User: The target is the group 2 truncated hemoglobin GlbO from Actinomycetes.

Target sequence: MSSGEQTATSFYEAVGGAETFRRLVAAFYREVAADEILRPLYPEEDLGPAERRLRMFLEQYWGGPRTYSDERGHPRLRMRHMPFKVGPLERDAWLRCMRIAVAELEPEVLDDEHRKALLDYLEMAAHSLMNSPI

Starting minibinder: GLEELEEELNQFRRFALFSVFKLGAFSEEDLFELMEQAREYLEERFGEDEEAREEIERRFERFERFFRRFYARQ

Predicted structure:
Amino acid sequence: MSSGEQTATSFYEAVGGAETFRRLVAAFYREVAADEILRPLYPEEDLGPAERRLRMFLEQYWGGPRTYSDERGHPRLRMRHMPFKVGPLERDAWLRCMRIAVAELEPEVLDDEHRKALLDYLEMAAHSLMNSPI
Amino acid sequence: GLEELEEELNQFRRFALFSVFKLGAFSEEDLFELMEQAREYLEERFGEDEEAREEIERRFERFERFFRRFYARQ
């Protein structure tokens, strides 16, 4: 067993890197675009900037490149009419869309170990922000 | 009243956190524009009450510190 500093394969590299995350997030946004609960939470017509931001967040979390897009989603926000309600319904819709997207990745790309790790993370992530203290 | 204000602040908090972390919906610039709009809206509705005004200021200072740190790590 080598004791070399940098030889461990990240999760990102182990599951196929940028292409796998592109496929995952593209599938997620395909589901979001058709979802009656999540779609209204996006003010813009073009979901491309949002898809790129989420992909880069997930890549970074799992050991990929440290990048971020400052690309604006639209030039003007429509937040003049509060309230936007986000609760268990939106959490569950998010998880549903993510589970569908993960299921599109075949076992050769996402084996049992990595699939479990990803799904466990998504479950945790869906619940953690609902309990944030801020 | 203050109970209604707390409900509005919690609705905004959940929306902002979900939008940023789950949906990827906002750049830093977009989020801070949104926070300013939300702050102004709540100040218009509740700002004649001194206690409400102080609560709005405190909560938005916390939101701003939180999201500044988040975007600084990018």

Every structure and effect discussed here comes from comparing computer predictions of the complex, not from measurement. What does Gln11Phe do to the binder?

Advisor: The modelled interaction gets much weaker. Gln11, in the binder's first helix, rests against target Lys85, whereas the variant has no reliable placement on GlbO. A bulky, nonpolar ring may suit that charged neighbor less well than an amide. The starting design remains the template for further mutations.

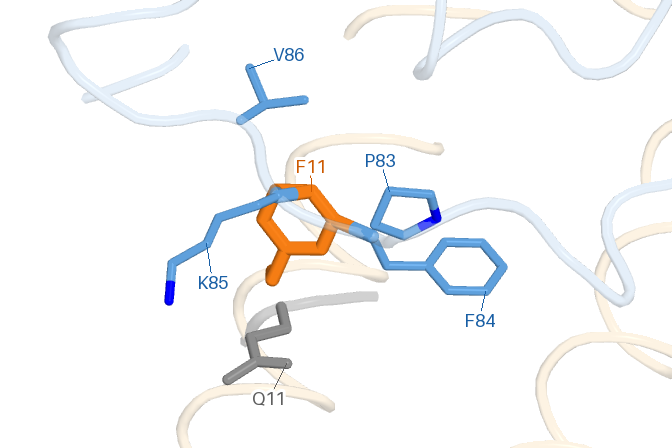
Gln11Phe with the old side chain in gray, the new one in orange, and target Pro83, Phe84, Lys85 and Val86 in blue. Each close-up shows one of several predicted models, with close polar atoms joined by dashes; the discussion ignores those that don't recur across predictions.

User: What about Leu23Ala?

Advisor: Predicted affinity is far lower. Binder Leu23, at the end of helix 1, lies against target Leu41 and Tyr42, and its backbone hydrogen-bonds to Tyr29 and Tyr42. With alanine, the binding position becomes uncertain. Alanine has the same backbone groups, so the missing hydrophobic bulk is the likely cause.

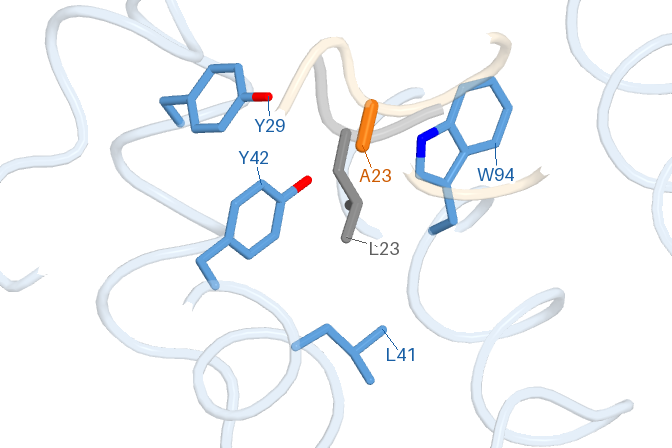
Leu23Ala among target Tyr29, Leu41, Tyr42 and Trp94.

User: And Gln11Phe+Arg13Tyr+Phe15Trp?

Advisor: This variant is predicted to destabilize the complex greatly. In the template, these helix 1 residues meet target Lys85, Ile134 and the Phe84/Val86 patch, respectively, but the variant cannot be placed reliably. Gln11Phe is already very damaging alone, so the effects of the other two mutations remain unknown.

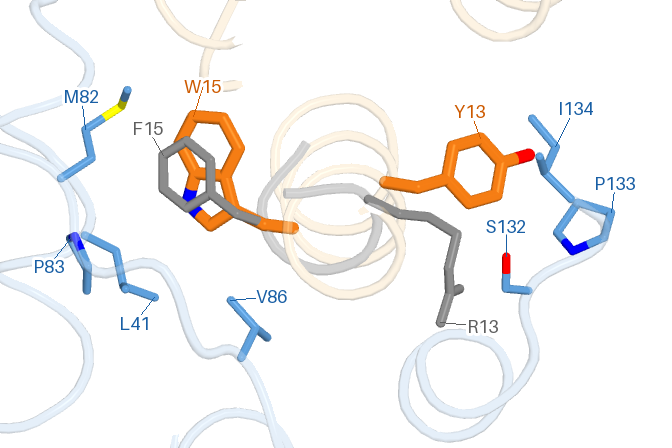
Phe15Trp and Arg13Tyr with target residues including Leu41, Pro83, Val86 and Ile134.

User: How does Lys22Leu fare?

Advisor: Predicted affinity is higher, and this variant becomes the template. Leucine preserves this helix 1 position's backbone hydrogen bond to target Trp94 and its contacts with Trp94, Ala125 and Ala126. It gives up a hydrogen bond to the Ala125 backbone but reaches Leu129. These nonpolar surroundings probably accommodate leucine more easily than a charge.

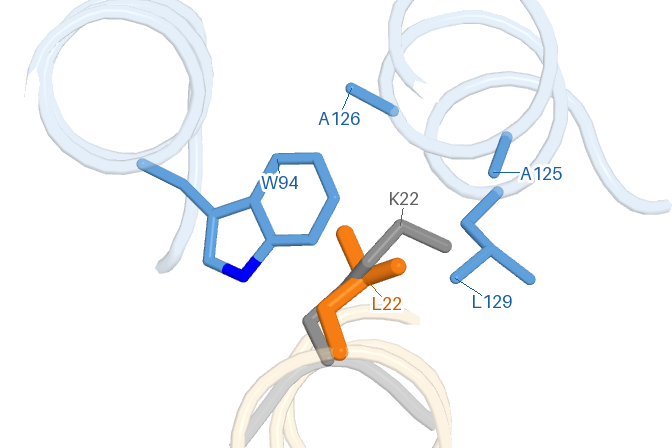
Lys22Leu beside target Trp94, Ala125, Ala126 and Leu129.

User: What happens with Phe26Asp?

Advisor: The modelled interaction becomes far weaker. Phe26, in the loop after the binder's first helix, touches target Pro43 and Leu77, and no dependable arrangement emerges with aspartate. A short, charged side chain is probably a poor match for those nonpolar neighbors.

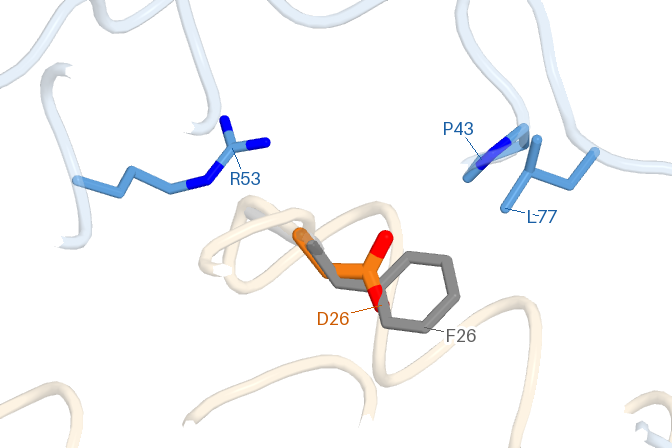
Phe26Asp laid onto the template's pose, with target Pro43, Arg53 and Leu77.

User: What does Arg73Asn do?

Advisor: Predicted affinity is essentially unchanged, so the template keeps arginine. In binder helix 3, Arg73 makes backbone hydrogen bonds to target Gln60 and Arg66, while asparagine only grazes Gln60. Those bonds appear to add little.

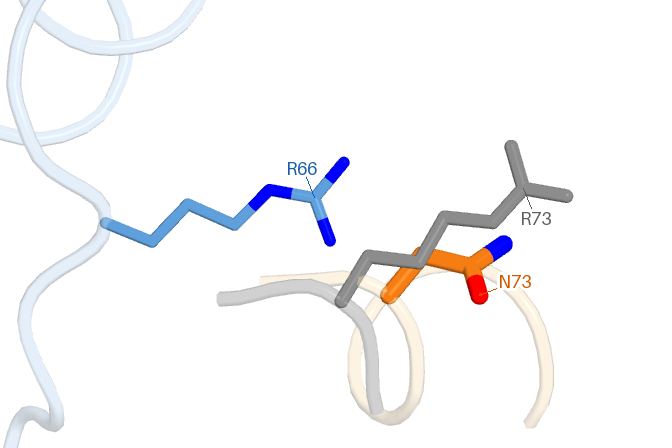
Arg73Asn with target Arg66.

User: And Glu8Asp+Phe15Val+Arg73Phe?

Advisor: Together they are predicted to destabilize the complex severely. In the template, Glu8 just brushes target Met82, Phe15 covers target Pro83, Phe84 and Val86, and Arg73 makes the bonds just described. The variant has no well-defined binding position. Losing the Phe15 ring is a plausible cause, but no variant isolates it.

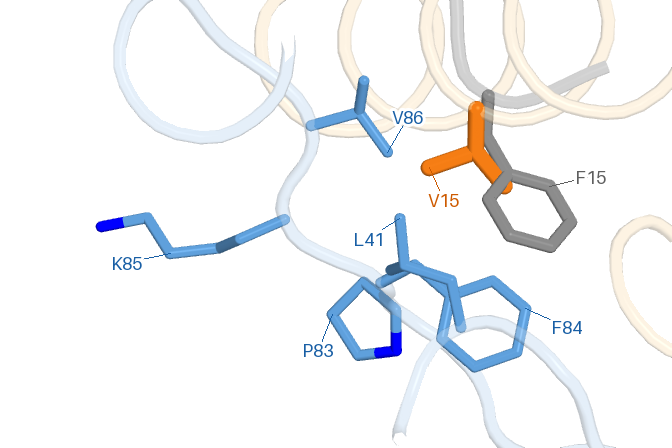
Phe15Val with target Leu41, Pro83, Phe84, Lys85 and Val86.

User: What about Phe26Leu?

Advisor: The modelled interaction stays about as strong, and phenylalanine is retained. Leucine loses the loop's contacts with target Pro43 and Leu77 and only skims Arg53. Elsewhere, binder Arg14, Phe18 and Ser27 gain contacts with target Val86, Arg91 and Arg53, respectively, which may compensate. Compared with aspartate, this suggests that nonpolar character matters more here than a ring.

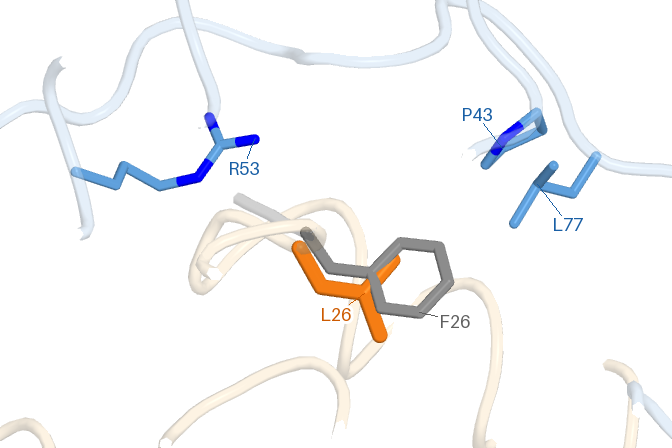
Phe26Leu near target Pro43, Arg53 and Leu77.

User: How does Leu17Ile compare?

Advisor: It makes no appreciable difference to predicted affinity and is not carried forward. Leu17 in binder helix 1 touches target Leu129 and Ile134, while isoleucine keeps only Ile134. Binder Asp30 also picks up a contact with target His74.

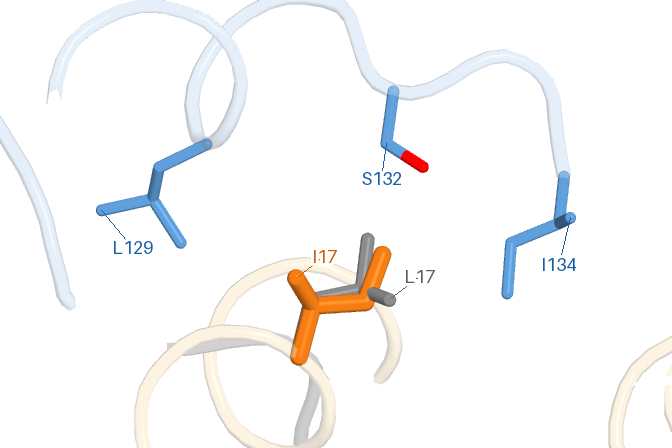
Leu17Ile beside target Leu129, Ser132 and Ile134.

User: What happens with Phe21Met+Asp30Gln+Tyr41Trp?

Advisor: The modelled interaction gets much stronger, and all three mutations enter the template. In binder helix 2, Asp30 sits near the similarly charged target Glu44. Glutamine instead hydrogen-bonds to Glu44 and the Pro75 backbone and lies against His74 and Leu77, plausibly turning repulsion into attraction.

In helix 1, Met21 contacts target Leu129, whereas phenylalanine meets Phe57. Trp41 in helix 2 keeps tyrosine's contact with target Met82 and adds His81. Binder Arg14, Phe26 and Ser27 gain interactions too, and no single mutation can take the credit.

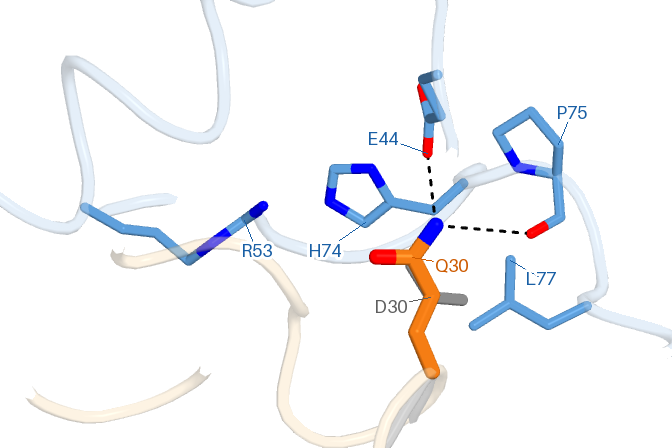
Asp30Gln among target Glu44, Arg53, His74, Pro75 and Leu77.

User: And Glu33Gln?

Advisor: It is predicted to stabilize the complex and joins the template. At this helix 2 position, both residues lean on target Arg76 and hydrogen-bond to the Leu77 backbone. Glutamine loses the salt bridge to Arg76, however, and binder Gln30 loses its bond to target Pro75. The contacts do not explain the improvement.

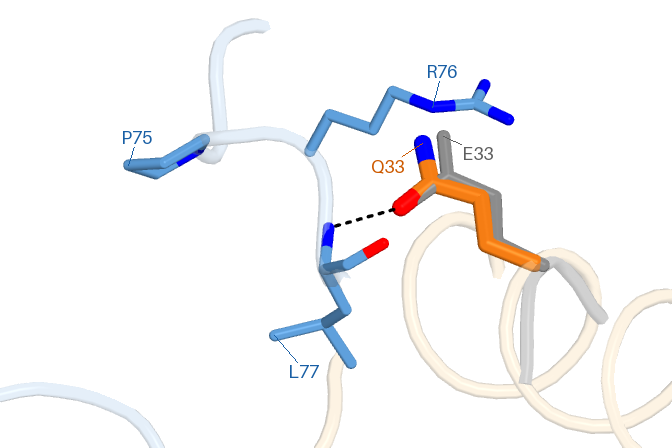
Glu33Gln beside target Pro75, Arg76 and Leu77.

User: What does Phe18Asp+Leu22Gln+Gln33Leu do?

Advisor: Predicted affinity is much lower. Binder Phe18 ordinarily nestles among target Leu38, Leu41, Val86, Glu90 and Trp94, and binder Leu22 also meets Trp94. Neither polar replacement holds a steady contact. The binder adopts a different pose, with Leu33 against target Phe57, Gln60, Tyr61 and Tyr68 instead of Arg76 and Leu77. Losing hydrophobic anchors probably drives the shift, though the three effects cannot be separated.

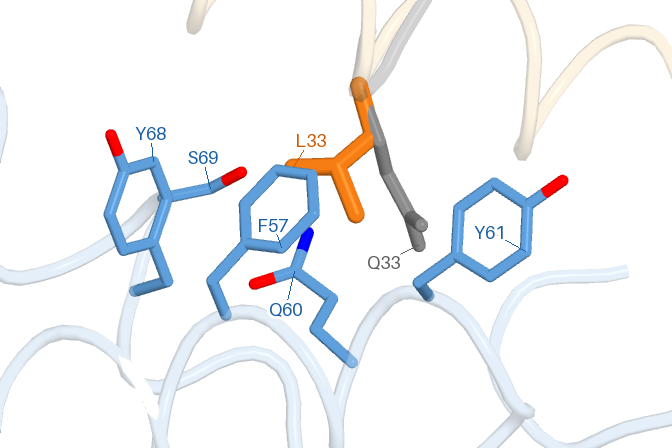
Gln33Leu with the old binder laid onto the new pose, near target Phe57, Gln60, Tyr61 and Tyr68.

User: How about Leu17Glu?

Advisor: Predicted stability is about the same, and leucine stays. Glutamate still touches target Leu129 but not Ile134. Binder residues 11 to 13 lose some contacts, while Tyr71 and Gln74 gain others. Position 17 seems tolerant even of a charge.

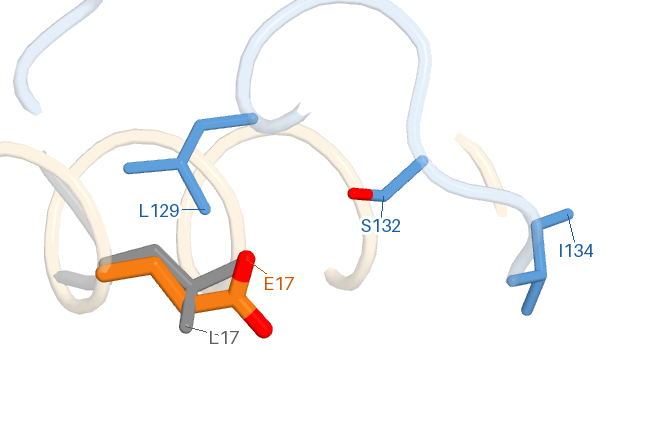
Leu17Glu with target Leu129, Ser132 and Ile134.

User: What is the effect of Phe70Ala?

Advisor: The modelled interaction gets weaker. Phe70 in binder helix 3 rests on target Phe57, which alanine scarcely reaches, and binder Gln74 loses hold of Phe57 too. Binder Gln30 regains its bond to target Pro75, but this apparently cannot replace the aromatic packing.

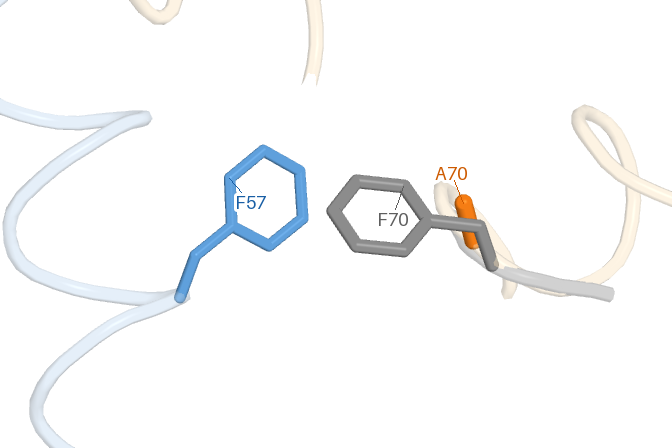
Phe70Ala opposite target Phe57.

User: And Arg13Leu?

Advisor: This mutation lowers predicted affinity. Leucine preserves this helix 1 position's contact with target Ile134, but its side chain cannot make arginine's hydrogen bond to the Ser132 backbone. Binder Phe12 also parts from target Pro83, and both losses may contribute.

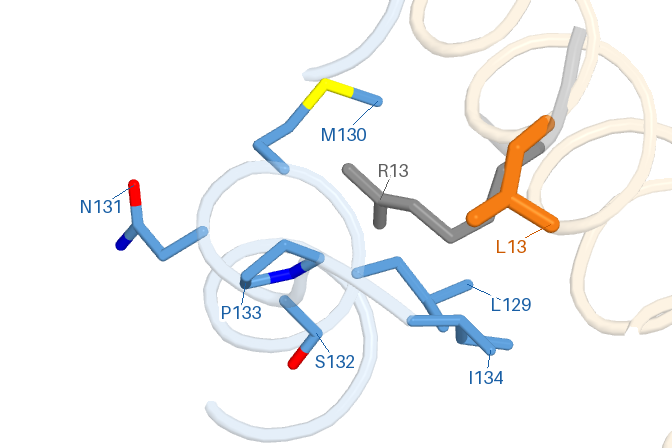
Arg13Leu alongside target Leu129 through Ile134.

User: What about Ala25Leu?

Advisor: It is predicted to destabilize the complex. This binder loop residue keeps its contact with target Tyr42 and its backbone hydrogen bond to Arg53, and now touches Pro43. However, binder Phe26 loses Pro43, and binder Gln33 loses target Arg76. The larger side chain may simply displace its neighbors.

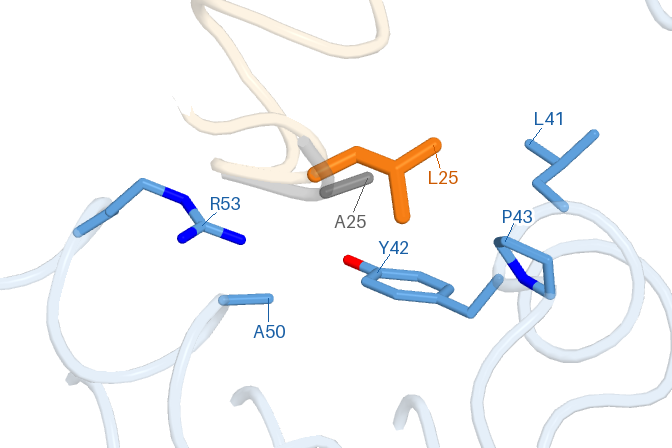
Ala25Leu among target Leu41, Tyr42, Pro43, Ala50 and Arg53.

User: Which design comes out best overall?

Advisor: The template carrying Phe21Met+Lys22Leu+Asp30Gln+Glu33Gln+Tyr41Trp does, with far higher predicted affinity than the starting design and a confidently modelled interface.

Final sequence: GLEELEEELNQFRRFALFSVMLLGAFSEEQLFQLMEQAREWLEERFGEDEEAREEIERRFERFERFFRRFYARQ

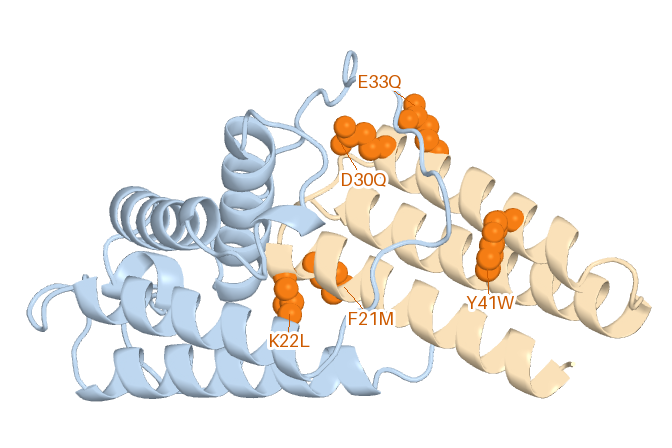
The final complex, with the target in pale blue, the binder in pale orange and the side chains that differ from the start as orange spheres.

User: What does GlbO want from a binder?

Advisor: The predictions favor a hydrophobic face on helix 1. Binder Phe15 covers target Pro83, Phe84 and Val86, binder Phe18 and Leu22 meet target Trp94, and binder Leu23 sits against target Leu41 and Tyr42. Single mutations support both leucines, while the two phenylalanines change only in combinations. The models also prefer a small residue at binder position 25, a nonpolar one at 26, and a ring over alanine at 70, facing target Phe57.

Around this core they favor polar side chains: binder Gln11 beside target Lys85, binder Arg13 bonding to the target's C-terminal backbone, and neutral glutamines at 30 and 33 near target Leu77. Support for Gln30 is shared with Met21 and Trp41. Binder positions 17 and 73 allow some variation.

The predictions argue against shrinking the hydrophobic anchors or introducing phenylalanine at 11, lysine at 22, bulk at 25 or aspartate at 26. A negative charge beside target Glu44 is probably also best avoided.